# Shaping a minibinder around a phenylalanine

A phenylalanine projects from a helix of our target, inosine-5'-monophosphate dehydrogenase from Lacipirellulaceae. Around it lie more helical surface, short strands and charged loops. We approach this site with a three-helix minibinder of 64 residues.

The target sequence: MLTTAQIMTTDVVTISSTATIQDAIELLVRRRISGLPVIGPTGQLVGIITEFALLAMAYDQDLQDDPIERHMTRDVITVDSSDSISRATDLFILHRVRRLPVVEGGRLVGLLSRHDILNALISERAPVCTA

The starting binder: MTEREIVERLMELKEKFDNGTLTFEDLKEMARLYRELQRKREAREEAGEEPDKEVELLLARLEQ

Here is the predicted structure of the unmutated complex.
Amino acid sequence: MLTTAQIMTTDVVTISSTATIQDAIELLVRRRISGLPVIGPTGQLVGIITEFALLAMAYDQDLQDDPIERHMTRDVITVDSSDSISRATDLFILHRVRRLPVVEGGRLVGLLSRHDILNALISERAPVCTA
Amino acid sequence: MTEREIVERLMELKEKFDNGTLTFEDLKEMARLYRELQRKREAREEAGEEPDKEVELLLARLEQ
Repeated sequence: MLTTAQIMTTDVVTISSTATIQDAIELLVRRRISGLPVIGPTGQLVGIITEFALLAMAYDQDLQDDPIERHMTRDVITVDSSDSISRATDLFILHRVRRLPVVEGGRLVGLLSRHDILNALISERAPVCTA
Repeated sequence: MTEREIVERLMELKEKFDNGTLTFEDLKEMARLYRELQRKREAREEAGEEPDKEVELLLARLEQ
């Protein structure tokens, strides 16, 4: 039985809760990503902020120097690192989300996407090798 | 507008964002809605009120 920890992305781009909105926009554009888990002082997941929200905030010059924690979404839907991929799949279906932060004792340890689940399922079958 | 109404409207705009039909006027509306949302959340926190769990779940779904 595959667990979330076995298939998750572990090299996750994150941002500090005390960084600014401008920092978040620049990071998102530079790294070509659509969302940022927000990390507190001890590595705990404290929120999420995404391209949709940041696009709106980019038009408000008064917000650029604000800390991310003022504007982030604080109730994040997560999975535990030991949860099965079946459990993770159920959450993707129930909540219709594109990404699930993976936590262990409140600390962010990875990020799971529907692509990660599909990739793991393909890898369990005999590979179709094409160049 | 209430926090719930703001989030529900943002969810409608998110569908337009996702399907590529978001207009510049929609973007201006998004900016106004996020500013108003932040004001309402701060006022609620200052008053010591708990957030509406259903609204917070909708916001989580919006951002994930």

Every structure here is a model, and each gain, loss or tie is a computed estimate, with nothing measured. We compare each mutant with the current lead, the best design so far. Substitutions are always in the binder, and the residues they touch belong to the target.

## Around the phenylalanine

Our phenylalanine is target F52. We begin with Y34->D and E45->K, both in binder helix 2. Y34 covers target F52, A53, A56 and M57, while E45 grazes R74. Predicted affinity is much lower. The aspartate scarcely reaches the patch, the lysine finds no steady partner, and contacts with target R70 and H71 disappear. Putting a small, charged group against a hydrophobic surface is a likely cost.

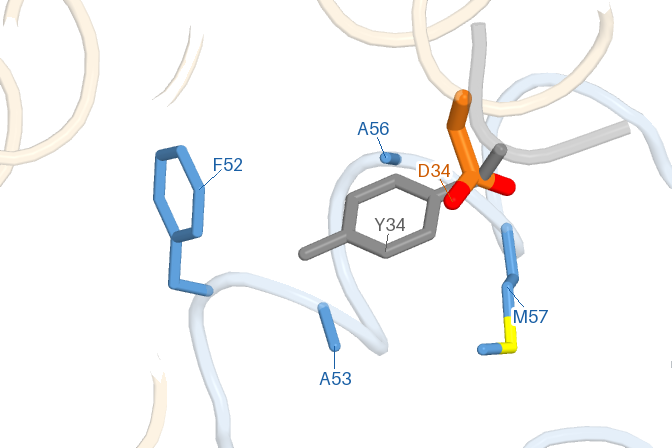
Y34->D beside target F52, A53, A56 and M57, with the old side chain gray, the new one orange and target residues blue. Throughout, dashed lines are the polar contacts of just the one model drawn; the text follows the consensus of the predictions, so the two can differ.

Still from the starting design, we try F17->M, E56->W and R61->K. In helix 1, F17 touches target E51, F52 and L55; in helix 3, E56 sits near the like-charged D75 and R61 hydrogen-bonds to H95. This mutant underperforms badly in silico. The tryptophan gains a hydrogen bond to the D75 backbone, but methionine keeps only F52 and lysine lies near positive R96. Thinner packing may contribute, though we cannot separate the three.

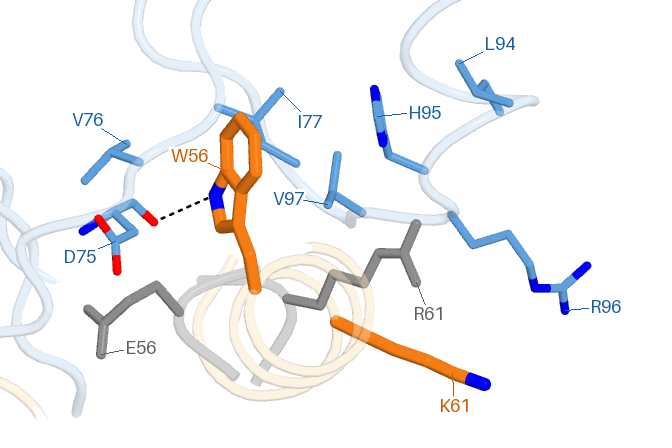
R61->K and E56->W near target D75, I77, H95 and R96.

## The strands and the neighboring helix

Next come Q38->Y and Q64->Y. Q38, in helix 2, rests against target R70 and H71. Q64, the binder's last residue, touches I48, I77 and V97 and hydrogen-bonds to the backbone of I77, R98 and R99. We get a far poorer predicted binder. Y38 bonds to the H71 backbone, but Y64 loses the bonds to R98 and R99, suggesting that its ring displaces the chain end.

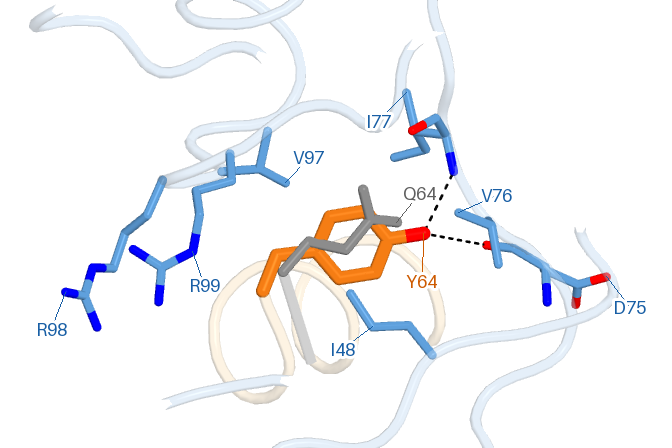
Q64->Y among target I48, I77, V97, R98 and R99.

Now take L13->Y, Y34->L and A60->V. L13 touches target F52 from helix 1, Y34 spans the hydrophobic patch, and A60 meets I77 from helix 3. Again, predicted affinity is much lower. Y13 and V60 keep those partners, but L34 reaches only A53. Greasiness alone may not replace a broad ring.

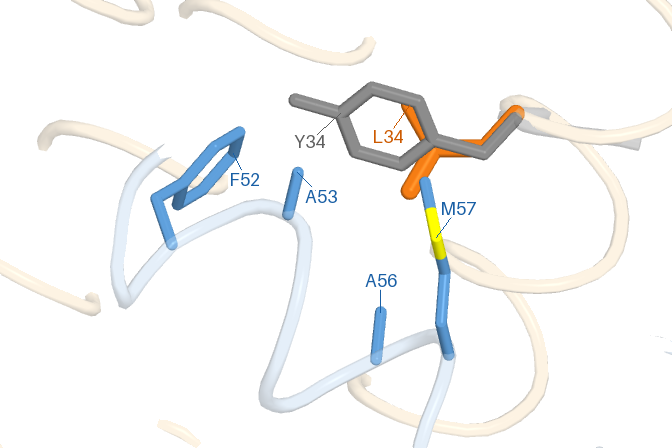
Y34->L facing target F52, A53, A56 and M57.

With L27->A and L59->F, we alter a helix 2 leucine lying against target L55 and Y59, and a helix 3 leucine against T73. The pair underperforms in silico. Alanine loses L55, and although phenylalanine keeps T73, binder E63 loses its bond to the T50 backbone. Either a gap or crowding could be responsible.

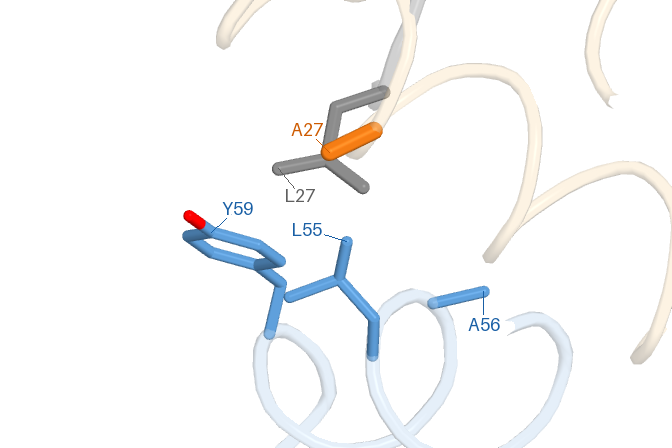
L27->A next to target L55, A56 and Y59.

The following mutant combines R35->T, L62->V and Q64->A. R35 in helix 2 forms a salt bridge with target D60, L62 in helix 3 touches F52, and Q64 bonds along the target backbone. It is a much poorer predicted binder. Valine retains F52, but the salt bridge goes and A64 merely touches V97. Those lost polar links are plausible causes.

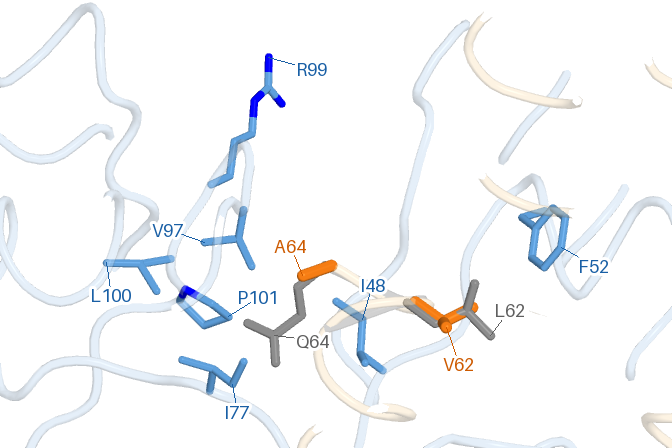
Q64->A and L62->V with target F52, I77, V97 and R99.

Consider L22->A, Q38->V and A60->E. Loop residue L22 brushes target L55, Q38 meets R70 and H71, and A60 meets I77. Predicted affinity comes out far lower. A22 loses touch, V38 keeps its neighbors, and E60 hydrogen-bonds to target H95 as binder R61 lets go of it. These contacts do not readily explain so large a drop.

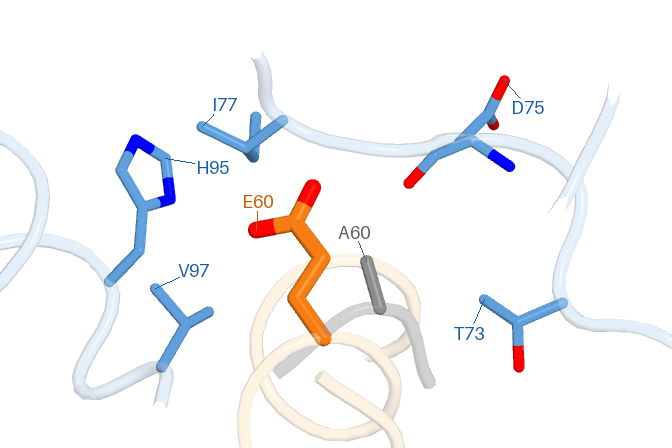
A60->E near target D75, I77 and H95.

## The backbone beside the hydrophobic patch

Two substitutions in helix 2 follow, A31->S and Q38->P. A31 just reaches target A56, and Q38 lies against R70 and H71. This mutant outperforms the starting design in silico and becomes the current lead. Serine hydrogen-bonds to the A56 backbone, proline preserves both contacts, and binder L27 now reaches A56 too. The hydroxyl may add an anchor where space is tight, while proline may adjust the helix; neither is tested alone.

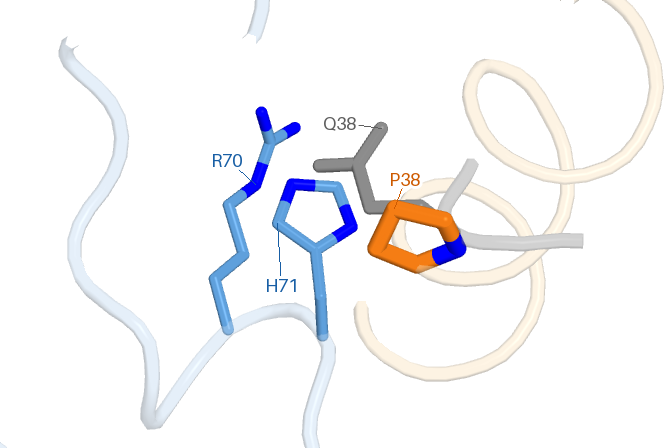
Q38->P against target R70 and H71.

On that background we make F17->Y, A60->N and L62->I. F17 touches target E51, F52 and L55, A60 touches I77, and L62 touches F52. Predicted affinity is higher, so all three are carried into the current lead. Y17 and I62 both meet F52, and N60 keeps I77 while bonding to the D75 backbone. That bond could help, though credit stays with the group. Binder R61 loses target H95, so that contact appears dispensable.

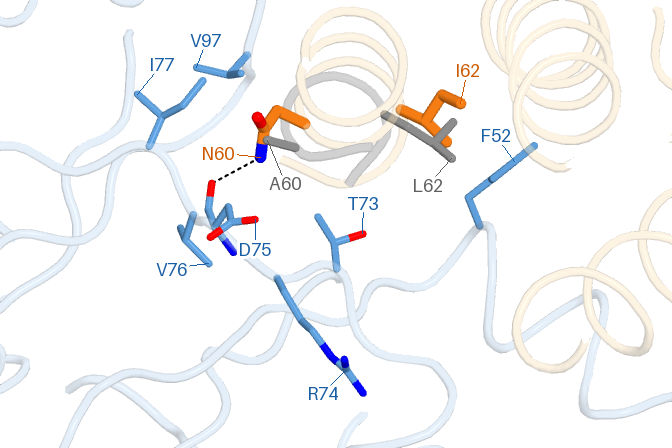
A60->N and L62->I with target F52, D75 and I77.

## The charged rim and the helical face

What about Y34->F and E45->D? Y34 still covers the hydrophobic patch, and E45 now forms a salt bridge with target R74. Predicted affinity is essentially unchanged, and the current lead stays. Phenylalanine keeps the whole patch, while the shorter aspartate hardly reaches R74. The ring seems to matter more than its hydroxyl or this bridge.

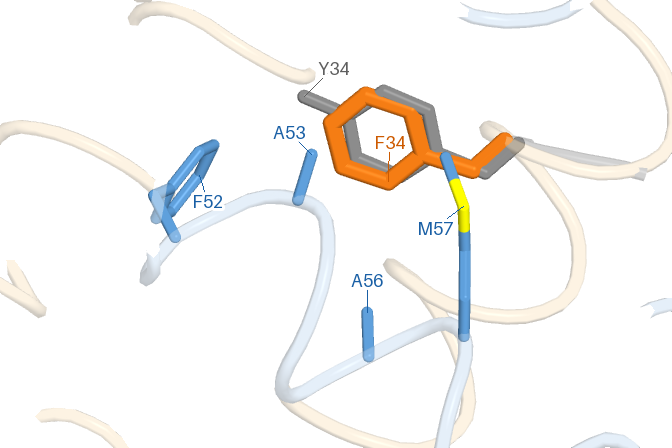
Y34->F over target F52, A53, A56 and M57.

R39->Q in helix 2 and E56->N in helix 3 replace residues near like charges, target R70 and D75 respectively. The mutant ties in silico and is not kept. Glutamine skims R70 and asparagine hydrogen-bonds to D75. Perhaps water already screens these repulsions, leaving little to gain.

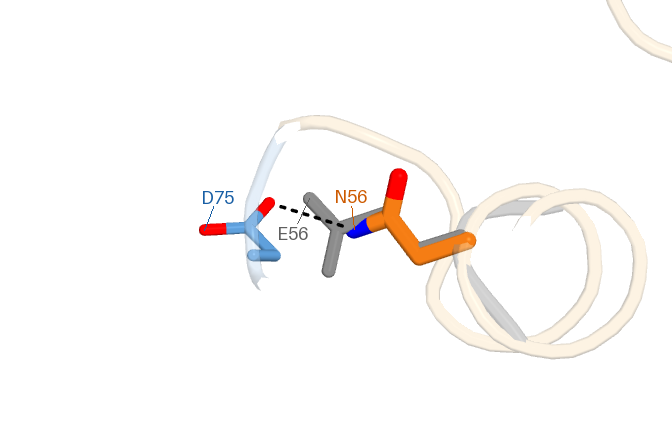
E56->N beside target D75.

Now we combine L27->F, Y34->P and I62->R. L27 touches target L55, A56 and Y59, while Y34 and I62 both meet F52. The result is a far poorer predicted binder. Its placement on the target is too uncertain to read contacts from. Proline removes the ring and may distort helix 2, and arginine brings charge to a hydrophobic position, but these are conjectures.

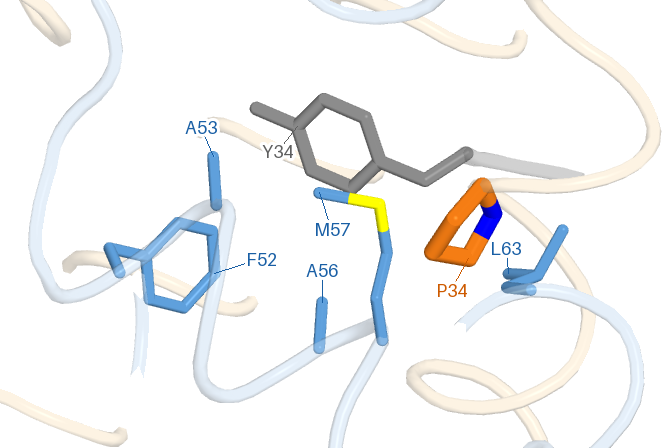
Y34->P with target F52, A53, A56 and M57.

Then come F24->L, K53->P and E56->A. F24 meets target Y59 from helix 2; in helix 3, K53 has no steady partner and E56 lies near D75. Predicted affinity holds about level, leaving the current lead in place. Leucine still meets Y59, and neither other replacement makes lasting contact. A ring is apparently optional at position 24.

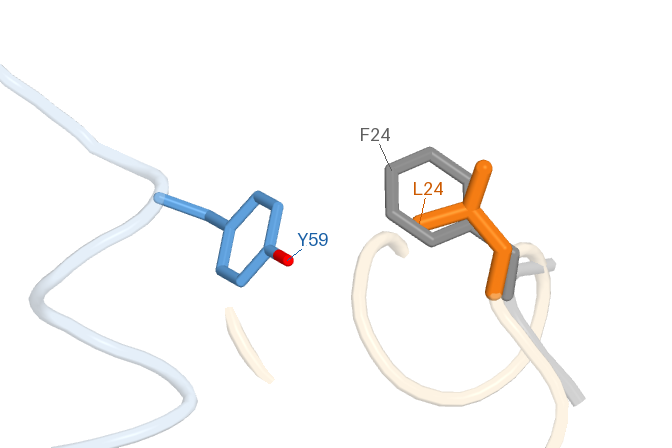
F24->L against target Y59.

We turn to Y17->D, D18->L and P38->F. In helix 1, Y17 touches target F52 and D18 forms a salt bridge with R98; P38 sits against R70 and H71. This combination underperforms by a wide margin in silico. The bridge vanishes, F38 keeps only H71, and D17 puts a charge against F52. Each could be costly.

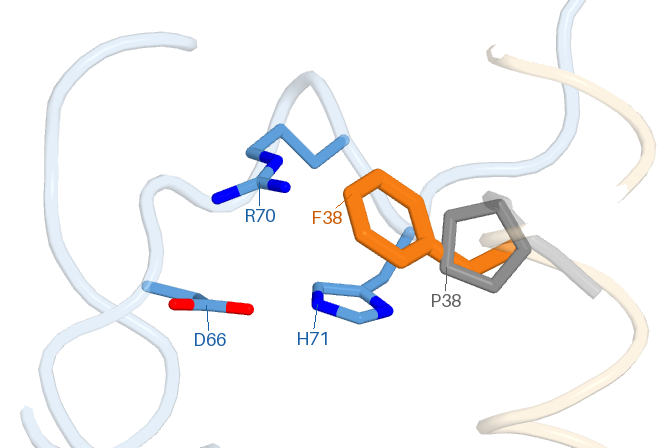
P38->F near target D66, R70 and H71.

In L27->I with E42->R, we change the leucine against target L55, A56 and Y59, and a helix 2 glutamate bridged to R70. It is a comparable predicted binder and is not adopted. Isoleucine keeps L55 and Y59, while arginine has no stable partner. Even charge reversal is tolerated, suggesting that this bridge contributes little.

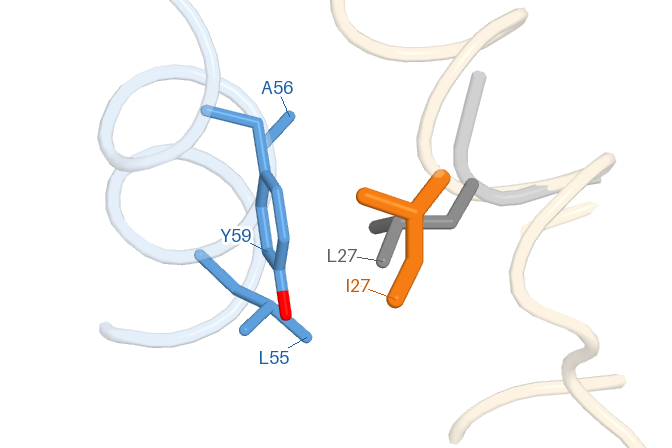
L27->I beside target L55, A56 and Y59.

## The binder's tail and its second helix

L27->I returns alongside L59->F and E63->L. L27 has the same partners, L59 grazes target T73, and E63, in helix 3, touches T73 and hydrogen-bonds to the side chain and backbone of T50. Predicted affinity is lower. F59 and L63 both meet M72 and T73, but the T50 bonds are gone and binder Y34 slips off F52. Since isoleucine was just tolerated, suspicion falls on helix 3.

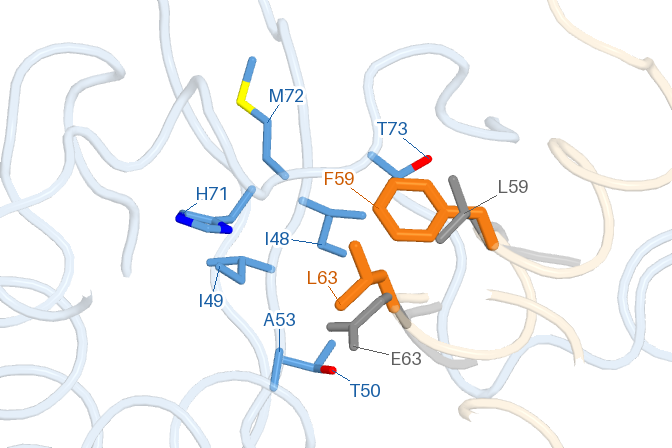
E63->L and L59->F near target T50, M72 and T73.

Next we apply K14->I, E63->T and Q64->W. K14, in helix 1, touches target F52 near positive R98; E63 bonds to T50, and Q64 to the backbone of I77, R98 and R99. The mutant falls far short in silico. I14 keeps F52 and T63 touches T50, while tryptophan settles against a different surface including G35, P37 and L111. That packing apparently cannot replace the tail's lost hydrogen bonds.

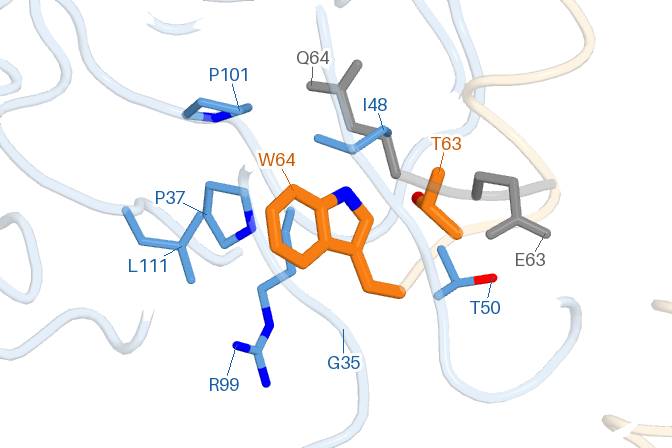
Q64->W and E63->T with target G35, P37, T50 and L111, the old binder laid onto the new pose.

Now try S31->L, E42->Y and Q64->E. S31 bonds to the target's A56 backbone, E42 pairs with R70, and Q64 has its backbone network. We obtain a much poorer predicted binder. Leucine trades its bond for contact with Y59 and D60, tyrosine finds no partner, and E64 retains hydrogen bonding only to R99. Unlike glutamine, glutamate cannot donate a side-chain hydrogen bond, which may matter here.

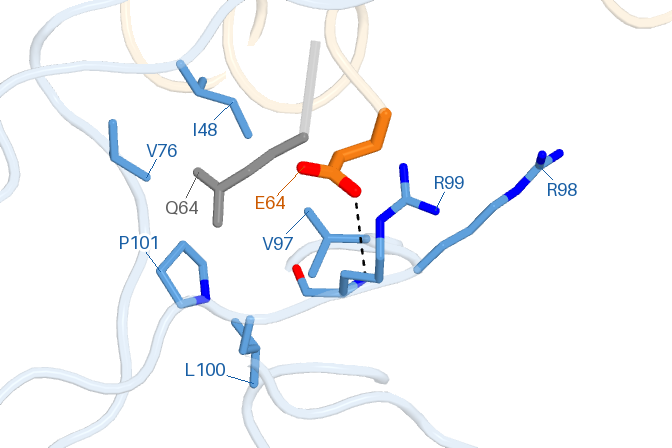
Q64->E among target V97, R98 and R99.

We also pair L27->I with E42->L, revisiting the contacts with target L55, A56 and Y59 and the bridge to R70. Predicted affinity is about the same, and neither substitution is kept. Isoleucine again gives up A56, and L42 makes no steady contact, reinforcing the inference that the bridge is optional.

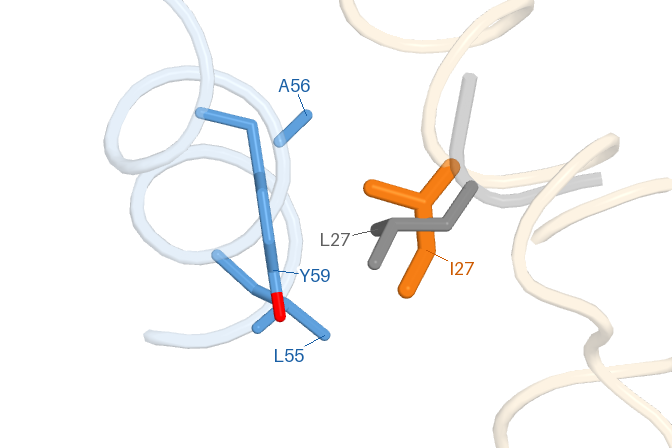
L27->I alongside target L55, A56 and Y59.

## The interface as a whole

The best design carries F17->Y, A31->S, Q38->P, A60->N and L62->I. Its predicted affinity is much higher than that of the start, and its interface is modelled with confidence.

The final sequence: MTEREIVERLMELKEKYDNGTLTFEDLKEMSRLYRELPRKREAREEAGEEPDKEVELLLNRIEQ

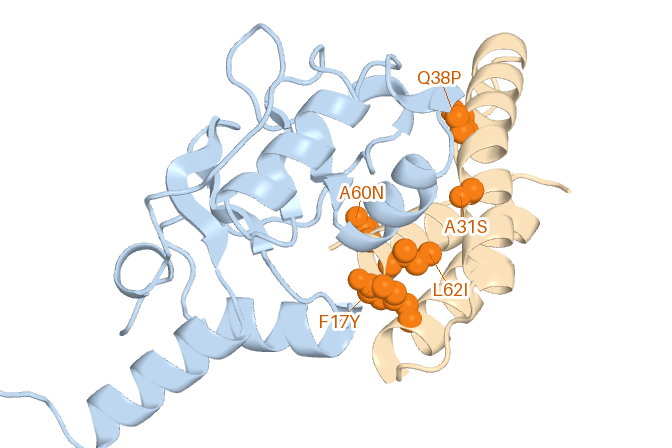
The final complex, with the target pale blue, the binder pale orange and side chains that differ from the start as orange spheres.

What does this target want? The predictions favor hydrophobic cover for target F52 and its helix: an aromatic ring at binder position 34, tyrosine at 17, isoleucine at 62, and leucine or isoleucine at 27. They favor small polar side chains that reach the target backbone, serine at 31 and asparagine at 60, along with proline at 38, though these arrived in groups.

They also favor keeping E63 and Q64 at the binder's tail for their hydrogen bonds. Every mutant that replaces either fares worse, always with other substitutions present. Binder D18 and R35 are prudent to retain, while rim positions 39, 42, 45 and 56 allow more freedom. The models argue against new charges facing target F52, bulky rings at binder positions 38, 59 and 64, and trading the tail's hydrogen bonds for extra packing.